The starting design was an 88-residue helical minibinder against the delta-lactam-biosynthetic de-N-acetylase of a Syntrophomonadaceae bacterium. All structures and binding outcomes here were computed, and none was measured.

Target: MSNKKLGWYFIANNDHRTPGIPDSARFISKYGGMYVGDSSGNKIYLTFDCGYENGYTPPILDALKSNGVKAAFFVTKSYIDRNPDLVRRMVAEGHQVCNHTSTHPSLPDVSDARIETELTTTADAFRDVTGQEMSRHMRPPSGEYSERSVRLTQQYGYTTVFWSIAYRDWEVDKQQGADFAYNYVMKSIHPGAVILLHAVSSSNAEAMDRILKELQSKGYQFSLLP

Starting binder: DEESEEYQERKEARRALEYLLEALENGDLTLDELKEKLKIIPQFLDPDMLKYLQEVIKSGKKLTKEVKKKIKEILSDTYNSMAFMKRQ

In silico complex, binder last:
């Protein structure tokens, strides 16, 4: 089983089609991994990575609630420990809360046992805070993976979730603005899209209501991860 | 632990895209620079996006404001498709 490190990427298009991926990444479906969901209809999947709180998760949750949209939140252990009320709110409002590991390591760089404890310590922290079991979805830190790591995360009961829409949104001092966030999602959207946004982004928070309203008006249906 | 050749090529491509985007922002981008860096990044581009950039280079014409805007859009979209956060 290869452990050569890969970094997730896709081939963007402006034709609202499923993005292509490199041949080296095609194996992910063999181990239950996904980067798009059901693309035969109008389903799309809104997801957020959460490593720390920057004050924008509450307005994002507000926009989701007001638009009747459920999303998936990939959280680290430190996010859970520092923001238990927000994690409880995510559960109470019907969102999936998913595993983003405990310390955010590049998974190819750590042992098999360490990959397992990275997942279990985060899942345990979630259970301690909420009394519920964490969704069986995980996202690799930094989009870094190998055939070994995707196979192992499947063996530990997780669906590895990559993405098909993303922009550089995590630099809190280099935000491109709400109009940019909105326009980027609109030009990139396609059936089955897995949208990765970072909840630390003021641009995403400010654009969230517009994004939700417009995508629904175009006939897309926000769905939870399968 | 070992990085694949593809991972290393992806890092080099990200640097090439950063260079081109900075040159566009500063008004310094030349066709020769675009041509040189395009050798590093073609596998990361949608075929239609790649074709557009190749046609611009082949034309040899001065980059108008509208052509620069399109180049910036293509390069930014390509860069974003390989973007990821190193730390949370």
């Amino acid at each position: 089983m290869s452990n050569k490190k890969l970094g997730w990427y896709f081939i963007a298009n402006n034709d609202h089609r499923t993005p292509g991926i490199p041949d080296s990444a095609r194996f992910i479906s063999k181990y239950g991994g996904m980067y798009v969901g059901d693309s035969s209809g109008n389903k799309i999947y809104l997801t957020f990575d959460c490593g720390y709180e920057n004050g924008y998760t509450p307005p994002i949750l507000d926009a989701l609630k007001s638009n009747g949209v459920k999303a998936a939140f990939f959280v680290t252990k430190s996010y859970i420990d520092r923001n238990p009320d927000l994690v409880r709110r995510m559960v109470a409002e019907g969102h999936q809360v998913c595993n983003h590991t405990s310390t955010h390591p590049s998974l190819p760089d750590v042992s098999d046992a360490r990959i397992e404890t990275e997942l279990t310590t985060t899942a345990d922290a979630f259970r301690d805070v909420t009394g519920q079991e964490m969704s069986r979805h995980m996202r690799p830190p930094s989009g870094e993976y190998s055939e070994r790591s995707v196979r192992l995360t499947q063996q530990y009961g997780y669906t590895t979730v990559f993405w098909s829409i993303a922009y550089r949104d995590w630099e809190v001092d280099k935000q491109q603005g709400a109009d940019f966030a909105y326009n980027y999602v609109m030009k990139s959207i396609h059936p089955g899209a897995v949208i990765l946004l970072h909840a630390v982004s003021s641009s995403n928070a400010e654009a969230m209501d517009r994004i939700l309203k417009e995508l629904q008006s175009k006939g897309y249906q926000f769905s939870l991860l399968p | 632990d070992e990085e694949s050749e593809e991972y290393q090529e992806r890092k080099e491509a990200r640097r090439a895209l950063e260079y081109l985007l900075e040159a566009l922002e500063n008004g310094d981008l030349t066709l020769d620079e675009l041509k040189e860096k395009l050798k590093i990044i073609p596998q990361f581009l949608d075929p239609d996006m790649l074709k557009y950039l190749q046609e611009v280079i082949k034309s040899g014409k001065k980059l108008t404001k509208e052509v620069k805007k399109k180049i910036k859009e293509i390069l930014s979209d390509t860069y974003n498709s390989m973007a990821f956060m190193k730390r949370q």

The binder's N-terminal loop and first helix lay along target K4 to Y9, with binder E2 and S4 hydrogen-bonded to the backbone of target K5. Binder D46 formed a salt bridge with target R17, as did binder E73 and D77 with target K187. The fourth helix met target F10 and R168, and the tail reached target S142 and W170.

## Variant 1: E3D+S4R

The complex with the binder bearing E3D+S4R was likely looser than the starting one. Binder S4 had hydrogen-bonded to the backbone of target K5, but neither R4 nor D3 held a steady contact. Binder E2 also lost its bond to that backbone, and E6 its packing on target Y9 and P22, suggesting that the whole segment had loosened.

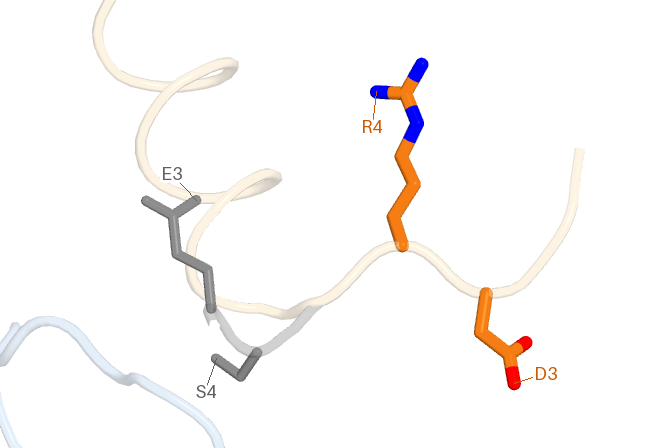
S4R and E3D, with no target residue near enough to draw; close-ups show old side chains in gray, new ones in orange and target residues in blue. Here and below, any dashes link polar atoms that lie close in one sampled model; the text counts only contacts that most of the models share.

## Variant 2: Y7K+R87I

With Y7K+R87I included, the binder was expected to underperform the start. The Y7 ring had covered target K5, L6, G7 and E144, whereas lysine offered only a salt bridge to E144. Binder E2 and S4 also let go of target K5. These losses apparently outweighed new packing by the tail's I87 on target G51, H100 and H104.

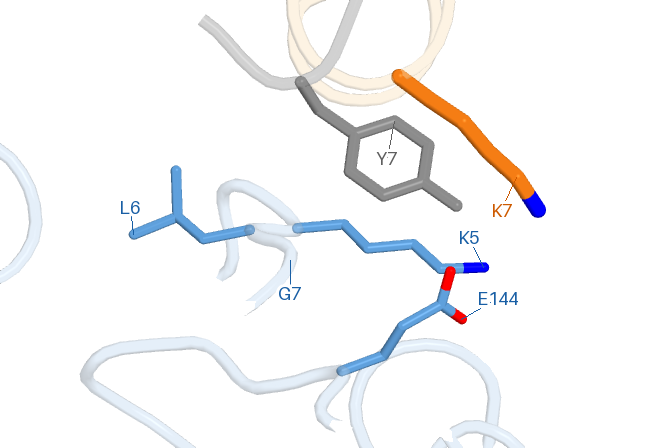
Y7K beside target K5, L6, G7 and E144.

## Variant 3: E2K+D77H

With E2K+D77H in place, predicted binding was weaker than at the start. Binder H77 gained packing and hydrogen bonds around target A12 to N14 and Y184, but both salt bridges to target K187 disappeared. Binder K2 kept its backbone bond but lost the bridge to target K4. Removing acids that faced lysines may have been the cost.

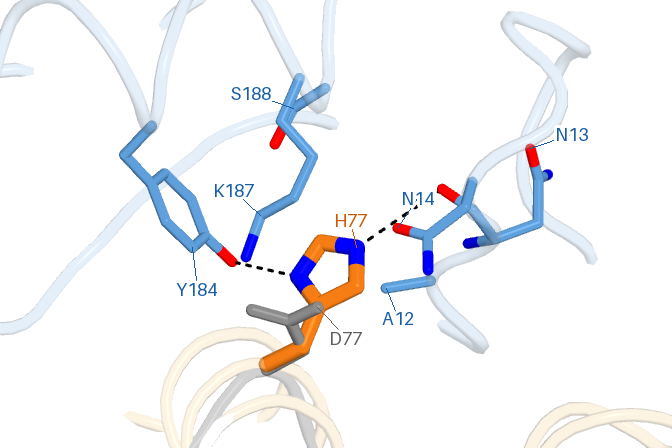
D77H among target A12, N13, N14, Y184, K187 and S188.

## Variant 4: E2Y+F84L

The E2Y+F84L complex was likely about as tight as the starting one. Binder Y2 traded the salt bridge with target K4 for packing on target D109, keeping its backbone bond. In the tail, L84 only grazed target S142 and E144, where phenylalanine had packed, while binder M85 gained contact with target W163 and L196.

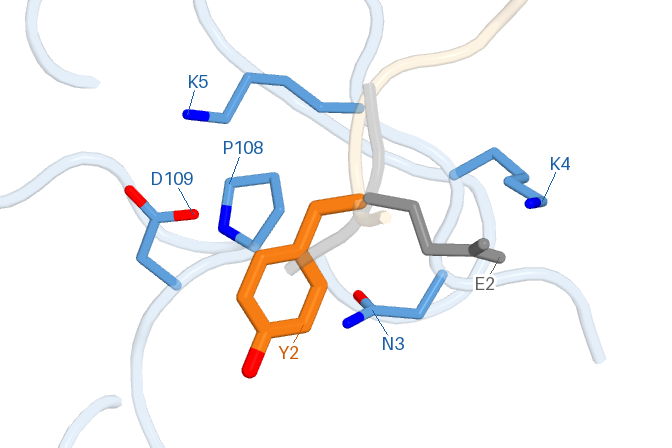
E2Y near target N3, K4, K5, P108 and D109.

## Variant 5: S81Y+Q88S

Carrying S81Y+Q88S, the binder was predicted to fall far short of the start. It could not be placed reliably, so its new contacts are unknown. Binder S81 had sat against target F10, backbone bonded to backbone, where a tyrosine plausibly had no room. Shortening Q88, which had touched target G51 and H104, may also have contributed.

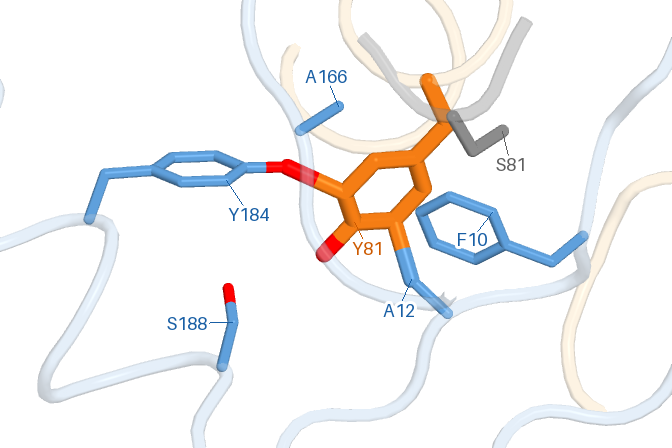
S81Y with target F10, A12, A166, Y184 and S188.

## Variant 6: E6Y+R10N

With E6Y+R10N, modelled binding was much weaker than at the start. The binder shifted, and Y6 lay on target K5 to G7, away from E6's former partners Y9, P22 and S24. Binder N10, perhaps too short, lost arginine's packing on target G7 and Y9. The bonds from binder E2 and S4 to target K5 broke too.

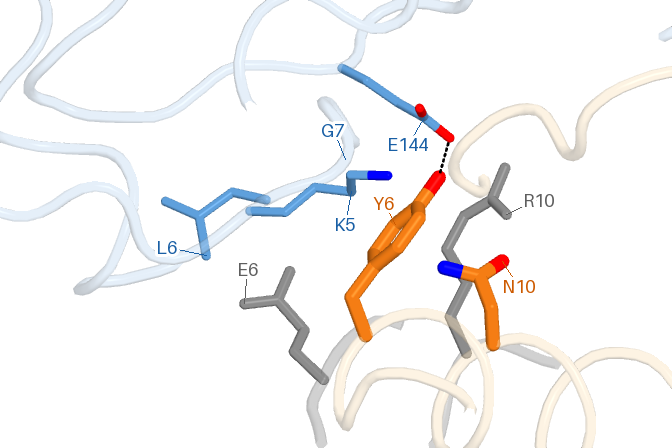
E6Y and R10N with target K5, L6, G7 and E144.

## Variant 7: D46E+F84L

The D46E+F84L complex was likely no different in strength from the starting one. The longer acid at binder position 46 kept the salt bridge to target R17 and added packing on target I11 and N13. Binder L84 made little contact, and M85 and K86 lost their backbone bonds to target S142.

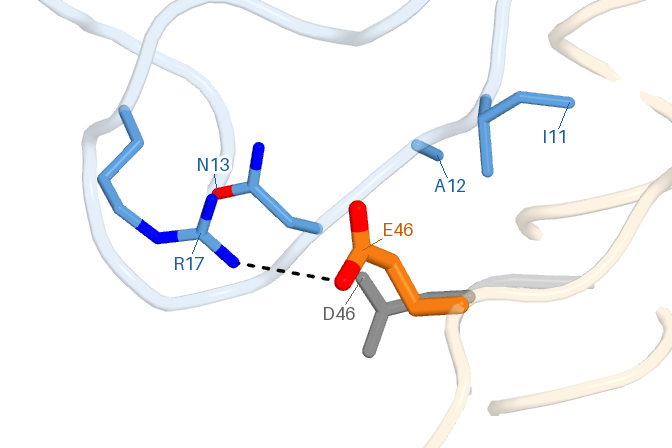
D46E beside target I11, A12, N13 and R17.

## Variant 8: R10Q+S81A

With R10Q+S81A included, the binder was expected to outbind the start, and it became the best design so far. Binder Q10 packed on target G7 and Y9 as arginine had. Binder A81 gave up one of serine's hydrogen bonds but kept the backbone pairing and packing with target F10. Alanine's preference for helices may have helped, though the contacts do not explain the gain.

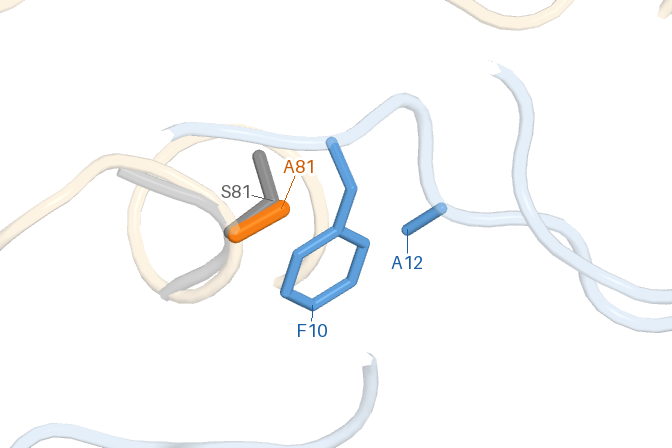
S81A against target F10 and A12.

## Variant 9: S4Q+Q10R

With S4Q+Q10R in place, predicted binding was far weaker than for the best design so far. The restored binder R10 still packed on target G7 and Y9. Binder Q4, however, lost serine's contacts with target K4 and K5, and E2's backbone bond went too. This echoed S4R and pointed to a need for serine, though the arginine may share responsibility.

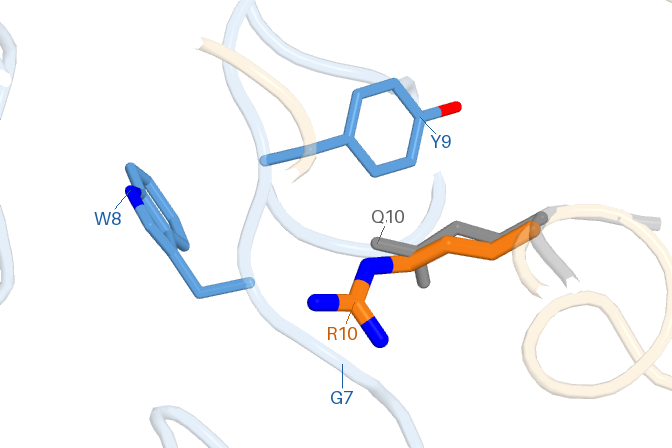
Q10R beside target G7, W8 and Y9.

## Variant 10: E2D+E3Q

The complex bearing E2D+E3Q was likely as tight as with the best design so far. Binder D2 preserved the backbone bond to target K5, and Q3 packed on that lysine, which E3 had only brushed. Modest side-chain changes seemed tolerable here while the backbone pairing held.

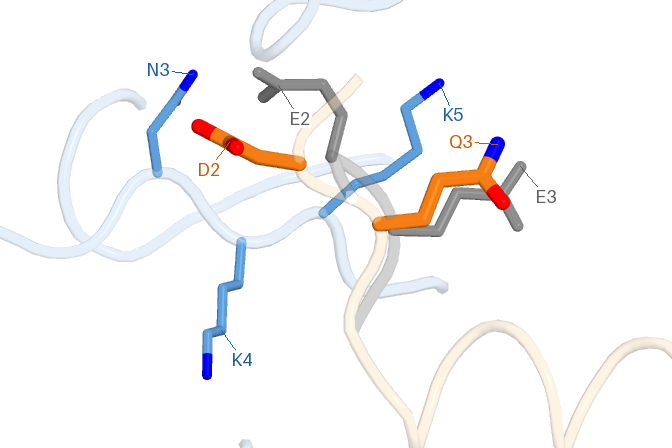
E2D and E3Q near target N3, K4 and K5.

## Variant 11: L45E+D46S

Given L45E+D46S, the binder was expected to trail the best design so far. Binder position 45 scarcely reached target I11 before or after, while S46 lost the salt bridge to target R17. Since glutamate had been tolerated at 46, the missing charge was a plausible cause.

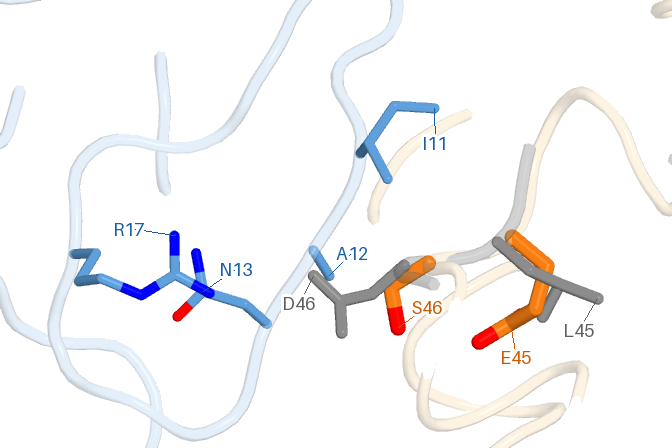
D46S and L45E with target I11, A12, N13 and R17.

## Variant 12: Y7F+A83G

With Y7F+A83G, modelled binding was about the same as for the best design so far. Binder F7 retained all the ring's packing without the hydrogen bond to target E144, suggesting that the hydroxyl was dispensable. In the tail, G83 lost alanine's backbone bond and packing with target W8, at no evident net cost.

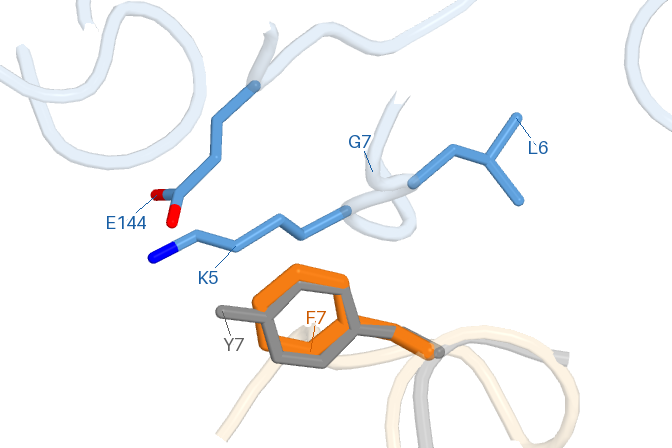
Y7F against target K5, L6, G7 and E144.

## Variant 13: Y7R+F84L

The Y7R+F84L complex was likely looser than with the best design so far. Binder R7 formed a salt bridge with target E144 and still packed on target L6 and G7, but left K5. Binder L84 packed on target W170 as F84 had. As with lysine, a charge seemed a poor substitute for the ring.

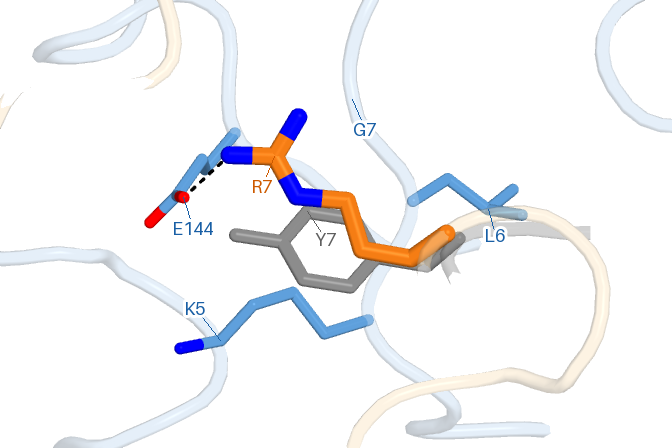
Y7R beside target K5, L6, G7 and E144.

## Variant 14: D1S+M85P

With D1S+M85P included, the binder was predicted to outbind the best design so far, and replaced it. Binder D1 had made no steady contact, whereas S1 packed on target P108 and hydrogen-bonded to D109, probably easier without a like charge. Binder Q10 gained a bond to the backbone of target W8. Binder P85 hardly touched the target, like M85 before it, but may have stiffened the tail. Neither swap was tested alone.

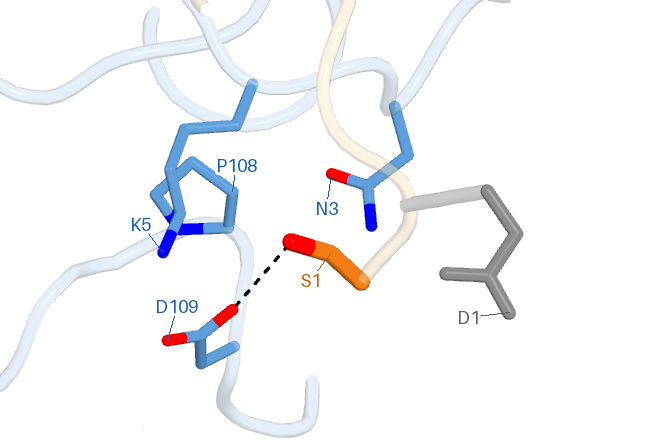
D1S near target N3, K5, P108 and D109.

## Variant 15: E33L+F84L

With E33L+F84L in place, predicted binding roughly matched the best design so far, which was retained. Binder position 33, in the second helix, had no steady target contact either way. Binder L84 packed on target G7, W8 and G143 in place of R168 and W170, while A83 moved from target W8 to W170. The tail appeared to have comparable alternative arrangements.

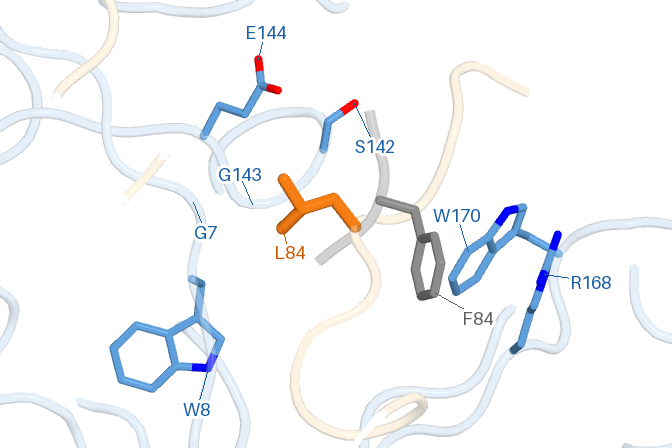
F84L among target G7, W8, S142, G143, E144, R168 and W170.

## What the predictions favor

The best design overall was variant 14, carrying D1S+R10Q+S81A+M85P. It was predicted to bind better than the start, with a confidently modelled interface.

Final binder: SEESEEYQEQKEARRALEYLLEALENGDLTLDELKEKLKIIPQFLDPDMLKYLQEVIKSGKKLTKEVKKKIKEILSDTYNAMAFPKRQ

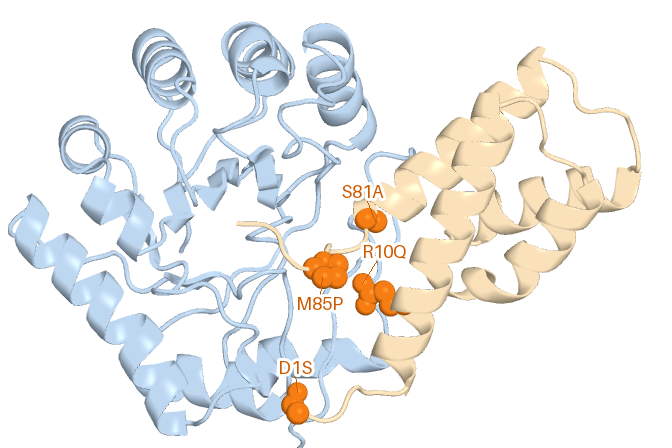
The final complex, with the target pale blue, the binder pale orange and the changed side chains as orange spheres.

Because swaps came in pairs, single-position preferences remain inferences. The predictions favor a binder that follows the target's N-terminal stretch, with binder positions 2 and 4 bonded to the backbone of target K5. They favor serine at 4, an aromatic ring at 7 over target K5 to G7, glutamine at 10 against target G7 and Y9, and a small residue, such as alanine, at 81 against target F10. Further out, they favor acids at binder 46 for target R17 and at 73 and 77 for target K187, and serine at 1 beside target D109, together with proline at 85. Binder positions 83 and 84 were more forgiving.

The changes to avoid are long side chains at 4, a positive charge replacing the ring at 7, bulk at 81, E6Y+R10N, and loss of the acids facing target R17 and K187.